Side-chain swaps in a nanobody designed against an Imperialibacter lipoprotein

The target is a putative lipoprotein from Imperialibacter: MKNVFWSLGGLFFISLFGCSNKEEIPVGVVEPQRMISILTDIHQLETEVASLKLTYDSSTALYKQQQQLLFDKHNVSDSVYTHSFEYYLEHVEMLDKIYAAVVDSLSVRRNMGPRKEPEESGESL

The starting nanobody is: QVQLVESGGGVVQPGRSLRLSCAASGFKSSAGAMGWYRQAPGKQRELVASIATDGDNTNYADSVKGRFTISRDNSKNTMYLQMNSLKPEDTAVYYCAKSFFIFFMDGGLYWGQGTQVTVSS

Backbone model:
Amino acid sequence: MKNVFWSLGGLFFISLFGCSNKEEIPVGVVEPQRMISILTDIHQLETEVASLKLTYDSSTALYKQQQQLLFDKHNVSDSVYTHSFEYYLEHVEMLDKIYAAVVDSLSVRRNMGPRKEPEESGESL
Amino acid sequence: QVQLVESGGGVVQPGRSLRLSCAASGFKSSAGAMGWYRQAPGKQRELVASIATDGDNTNYADSVKGRFTISRDNSKNTMYLQMNSLKPEDTAVYYCAKSFFIFFMDGGLYWGQGTQVTVSS
């Protein structure tokens, strides 16, 4: 469903300051930089839950519980996140750029932290 | 445009087998968990089986455990569902779905158009 406020993002060009290179993102859709941060955390959580070797049902319950805390951390509601992800699913070139940055961010985290677990999230999309 | 195309459905007698295929095209990468859902007339769509990106982690609905096997070939960006010992209760439209998440069927799903499976004598 394409319910992006009809490119009203174009009206932000009349924000008028000449150096506006803001992405043409509909109002109510999370901006790419925030999506990168959110998705990086989600994939890290996904990997951590998988490493616990729980049953699928237990893993899903834990993941959903922790996902809500993650949304609070990013000051984003479930519905806004879901709407934003669906927007990017219909805009594959933008989604590809977001996921390239997610992969880079996950690689930096592995190199900075004393994490021992193999990490597969954010592999090329 | 990204697309998921199911194939392999049909009409079979109880006890027979079918193999469904889901070819994914237009995706930059084969990464992403995939799954099969089914919807029988008058029922809600339900997850039948799912498989993580690397093919090692699988999940099955209780009603199909031991009879159905999910697999994927990432070099062809294709997922399969081997359905053995089919029962009339397995009659449904079967949908392929793909996530961008490596492990869970979550984060918004792409859907195929579905393929009909009918098990009847």

The site is helical, with nonpolar target residues such as Ile42, Phe85, Leu89 and Leu95 alongside His43, Glu46, Tyr56 and Tyr99. The binder initially meets it mainly through CDR3 residues Phe100 to Phe103. Numbering is sequential along each chain and follows no antibody scheme. All structures and outcomes here are computed, and none is measured.

F103H+D106N makes predicted binding weaker. In the parent sequence, meaning the best design so far, CDR3 Phe103 rests against target Glu46 and Ala50 and forms a backbone hydrogen bond to Glu46, while binder Asp106 has no stable partner. The mutant cannot be placed reliably, perhaps because histidine is too polar for this patch.

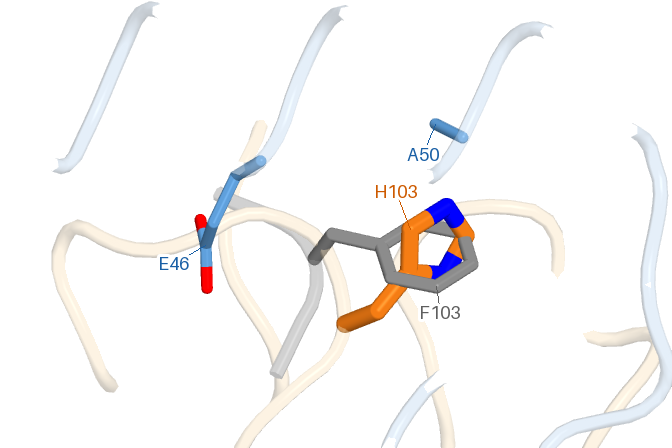
F103H is shown with the old side chain in gray, the new one in orange, and target Glu46 and Ala50 in blue. These views use one predicted model apiece and draw its polar contacts as dashes; the text goes by what most predictions agree on, which may be fewer bonds.

When F101D+F104W is applied, contact with the target is expected to weaken. Binder Phe101 lies among target Ile42, His43, Glu46 and Phe85, whereas its CDR3 neighbour Phe104 only grazes target Tyr56. No dependable complex emerges. Aspartate plausibly sacrifices nonpolar packing and repels Glu46, although the tryptophan may also contribute.

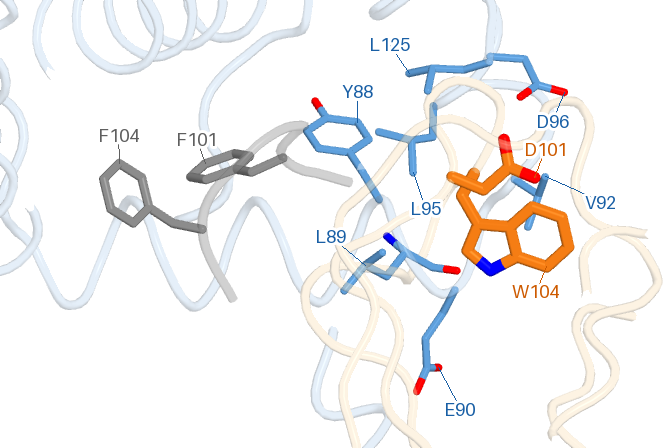
F101D+F104W is overlaid on the parent pose, with target residues including Leu89, Val92 and Leu95.

For the F100Y mutant, the modelled interface binds about as well as before. This CDR3 ring keeps target Phe85 and Tyr99 and exchanges Leu95 and Leu125 for Leu89, while binder Phe103 trades target Ala50 for Tyr56. The added hydroxyl seems tolerated, but the swap is not kept.

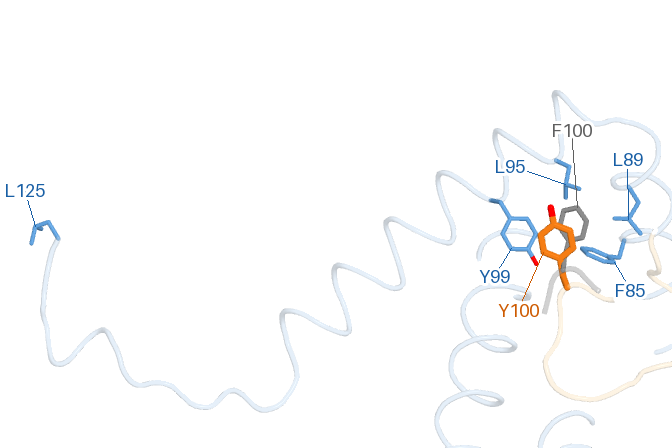
F100Y is shown with target Phe85, Leu89, Leu95, Tyr99 and Leu125.

The K28H+Y110G mutant is predicted to be less able to bind the target. In the parent, CDR1 Lys28 touches target Leu125, and CDR3 Tyr110 leans on target Leu89. The mutant's placement is uncertain. Glycine removes a ring and may loosen the loop, but its effect cannot be separated from the histidine's.

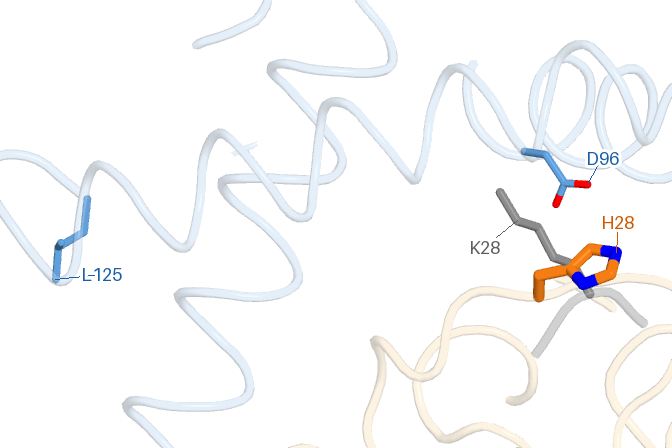
K28H is shown with target Asp96 and Leu125.

K28T+I102L makes computed binding stronger. The binder shifts, and Thr28 hydrogen-bonds to target Asp96 through both backbone and side chain and touches Ala100, replacing the lysine's contact with Leu125. In CDR3, Leu102 keeps the backbone bond to target Glu46 but now rests on His43. Binder Ala31 meets target Tyr99, and binder Gly32 and Phe100 gain backbone bonds to target Tyr99 and His43, respectively. A short hydroxyl side chain suits a carboxylate, though either swap could drive the gain. Both enter the parent sequence.

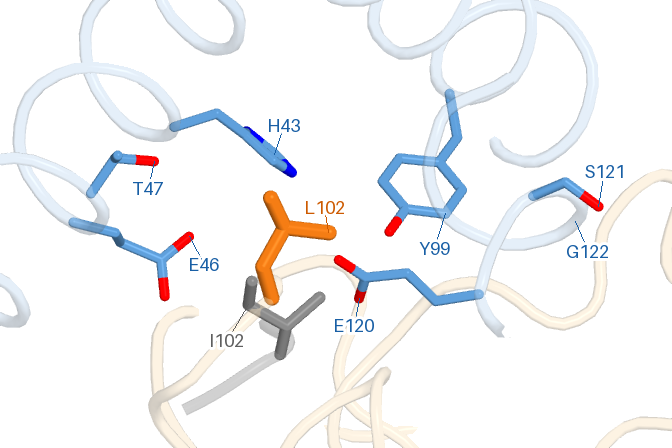
I102L is shown with target residues including His43, Glu46 and Tyr99.

When F104H is applied, the modelled hold on the target weakens. In the current parent, binder Phe104 lies against target Glu46, Tyr56, Ser59 and Tyr63, with a backbone bond to Glu46. Histidine alone leaves no convincing bound arrangement, suggesting that a smaller, more polar ring serves this aromatic patch poorly.

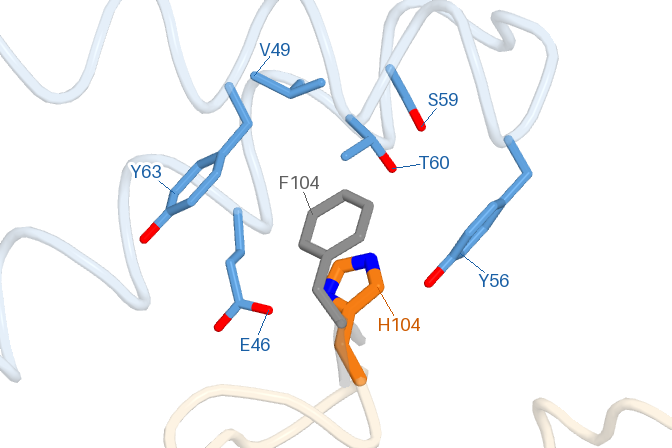
F104H is shown with target residues including Glu46, Tyr56, Ser59 and Tyr63.

For the D54E+F104M mutant, the interface is predicted to bind worse. Asp54 in CDR2 has no lasting target contact, while binder Phe104 occupies the patch just described. With no reliable structure for the mutant, the cost could come from losing the ring in this pose, from lengthening the acid, or from both.

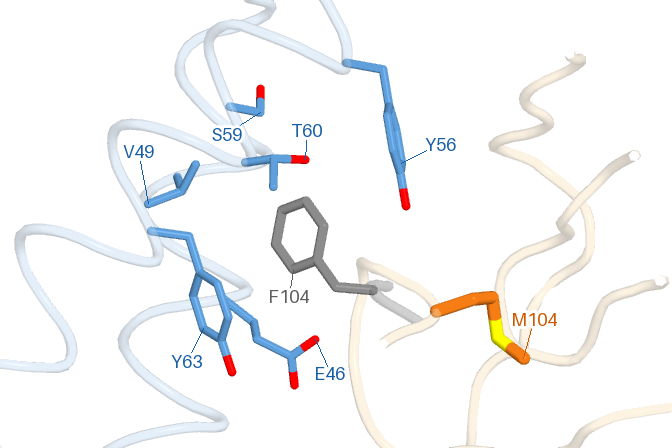
F104M is overlaid on the parent pose, with target residues including Glu46, Tyr56 and Tyr63.

The D54Y+F103M mutant is expected to leave the nanobody less able to bind. It adds bulk at a position with no steady partner and removes the binder ring lying on target Glu46 and Ala50. Its binding mode is unresolved, but flexible methionine may be a poor substitute for a flat ring.

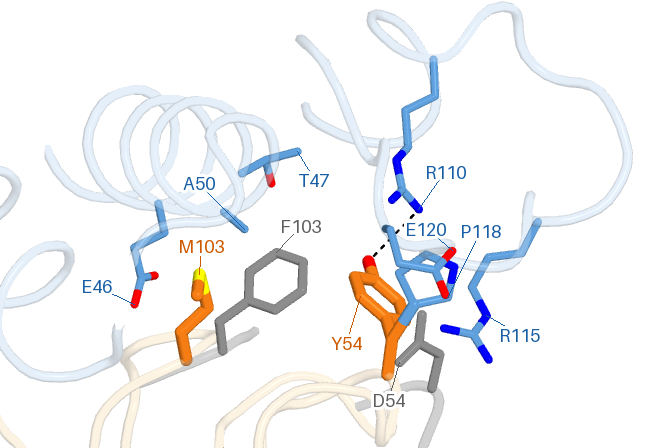
D54Y+F103M is shown with target residues including Glu46, Ala50, Arg110 and Arg115.

T28N+F103Y weakens predicted binding. Asparagine replaces the binder threonine bonded to target Asp96, and tyrosine adds a hydroxyl to the ring beside target Glu46 and Ala50. Modest as these swaps are, no trustworthy complex results, so at least one position seems to need a close fit.

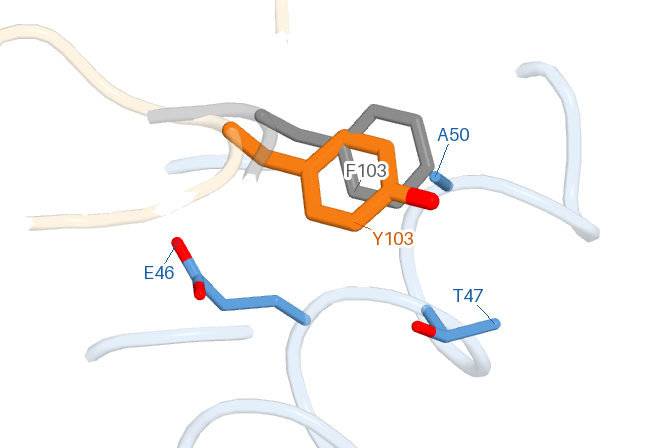
F103Y is shown with target Glu46, Thr47 and Ala50.

With D54E+N59D applied to CDR2, computed contact with the target weakens. Binder Asn59 rests on target Tyr56 in the parent, and the mutant has no well-defined placement. A new charge beside that ring may be unfavorable, although D54E, present in an earlier weaker mutant too, could be responsible.

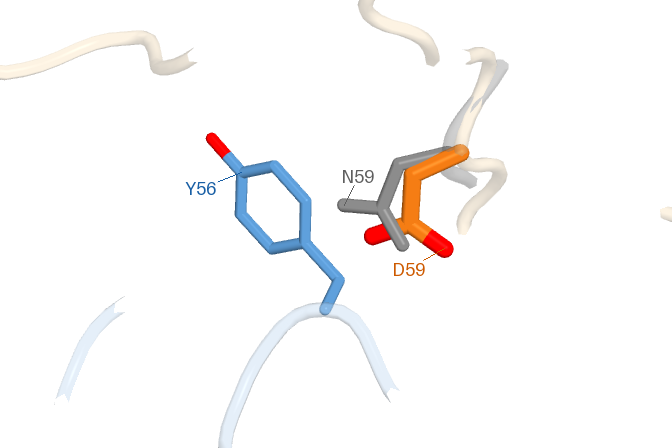
N59D is shown with target Tyr56.

For the F100S+G108L mutant, the modelled interface binds worse. Binder Phe100 covers target Leu89, Leu95 and Tyr99 and has a backbone bond to His43, while CDR3 Gly108 just brushes target Phe85 and Leu89. The mutant cannot be positioned with confidence. Serine probably leaves the nonpolar patch uncovered, and leucine may crowd the loop.

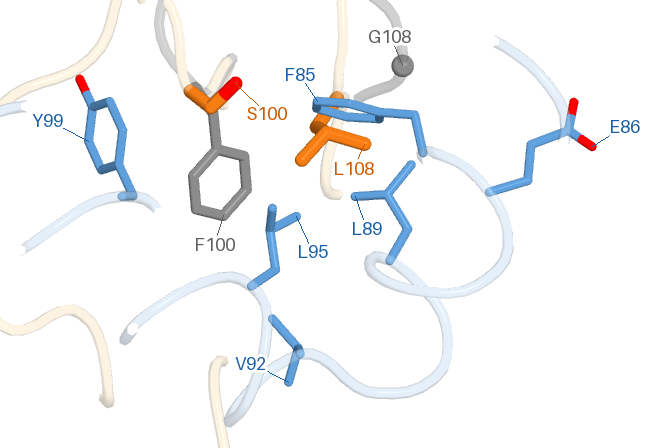
F100S+G108L is overlaid on the parent pose, with target residues including Phe85, Leu89, Leu95 and Tyr99.

The A31I+F100Y mutant is predicted to be better able to bind. In CDR1, Ile31 reaches target His43 as well as Tyr99, and binder Tyr100 adds target Phe85 to Leu89, Leu95 and Tyr99. The pose shifts again, bringing binder Leu102 against target Glu46 and binder Phe103 against target Val49 and Ser59. The backbone bonds from binder positions 28, 32 and 100 disappear, as does the contact of binder Val2 with target Val92. Broader packing appears to outweigh these losses. Since F100Y was about neutral in an earlier parent, the gain may depend on isoleucine or on the pairing. Both swaps are carried forward.

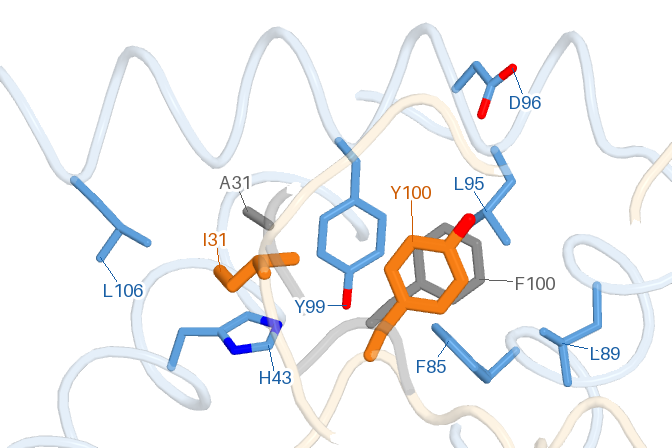
A31I+F100Y is shown with target residues including His43, Phe85, Leu89 and Tyr99.

F104M makes predicted binding stronger. By now binder Phe104 only skims target Tyr56, whereas Met104 forms a backbone hydrogen bond to it. The same swap fared worse alongside D54E, when the ring was well packed, so its value may depend on the pose or the accompanying swap. Met104 joins the parent sequence.

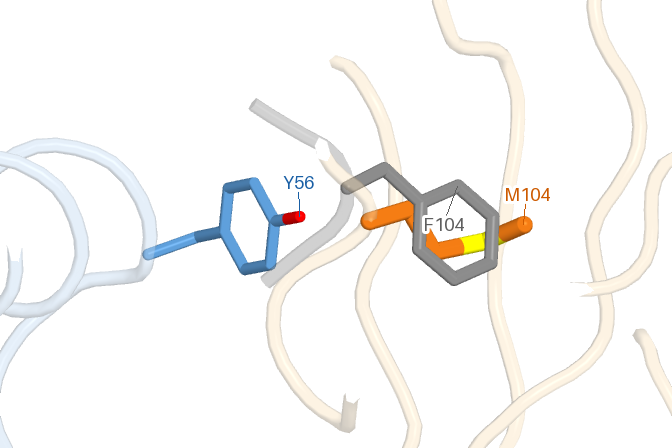
F104M is shown with target Tyr56.

When N59G+F103G is applied, contact with the target is expected to weaken greatly. Binder Asn59 touches target Tyr56, and binder Phe103 now spans target Glu46, Val49, Ala50, Tyr56, Ser59 and Tyr63, keeping its backbone bond to Glu46. No credible complex remains. The glycines remove both side chains and probably make the loops harder to hold in place.

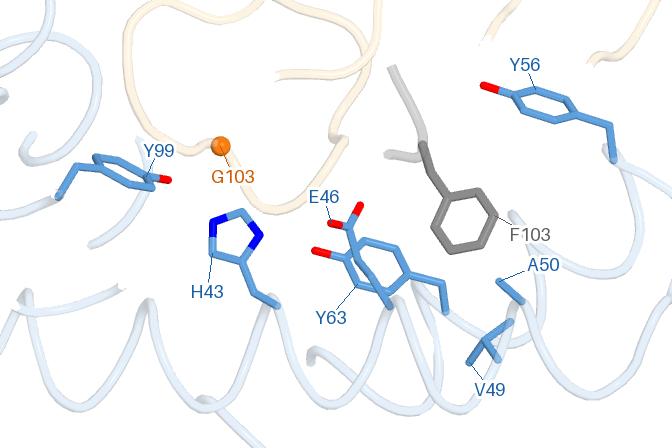
F103G is overlaid on the parent pose, with target residues including Glu46, Val49, Ala50 and Tyr63.

For the L102I+L109A mutant, the computed interface binds better. Binder position 102 returns to isoleucine with the same backbone bond and packing at target Glu46. CDR3 Ala109 lightly touches target Leu89, where leucine had no steady contact. Binder Met104 gives up its bond to target Tyr56 and takes over target Tyr63 and Lys64 from binder Met105. The loop may settle more comfortably, but the contacts do not clearly explain the gain. Both swaps are kept.

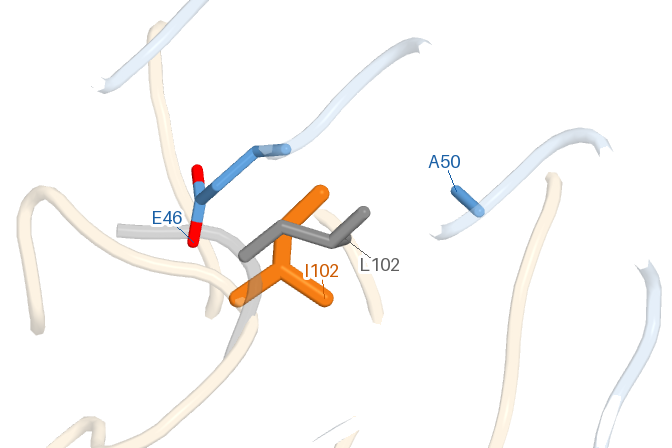
L102I is shown with target Glu46 and Ala50.

The best design, K28T+A31I+F100Y+F104M+L109A, is predicted to bind far better than the start and has a confidently modelled interface. Its sequence is: QVQLVESGGGVVQPGRSLRLSCAASGFTSSIGAMGWYRQAPGKQRELVASIATDGDNTNYADSVKGRFTISRDNSKNTMYLQMNSLKPEDTAVYYCAKSYFIFMMDGGAYWGQGTQVTVSS

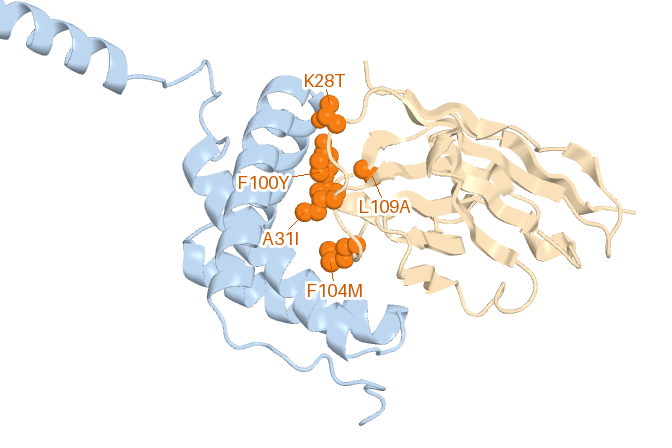
The final complex is shown with the target in pale blue, the binder in pale orange and the side chains that differ from the start as orange spheres.

Against this target, the predictions favor a largely nonpolar CDR3 with aromatic rings at positions 100, 101 and 103. Binder Tyr100 covers target Phe85, Leu89, Leu95 and Tyr99; binder Phe101 sits among target Leu39, Ile42, His43, Glu46 and Phe85; and binder Phe103 extends over target Val49, Ala50, Ser59 and Tyr63. Target Glu46 takes backbone hydrogen bonds from binder positions 102 and 103, the former carrying a branched aliphatic side chain. In the final pose, flexible Met104 suits target Tyr63 and Lys64.

Around this core, the favored binder offers a small hydrogen-bonding Thr28 to target Asp96, a nonpolar Ile31 to His43 and Tyr99, an aromatic Tyr110 to Leu89, and neutral Asn59 and framework Leu47 to Tyr56. Binder Asp62 remains near target Asp57, a possible repulsion that no mutant tests. The predictions disfavor histidine at binder position 104 and, with the caution owed to paired swaps, replacing Phe103 or Asp54, placing an acid at 59 or 101, and removing the rings at 100 or 110.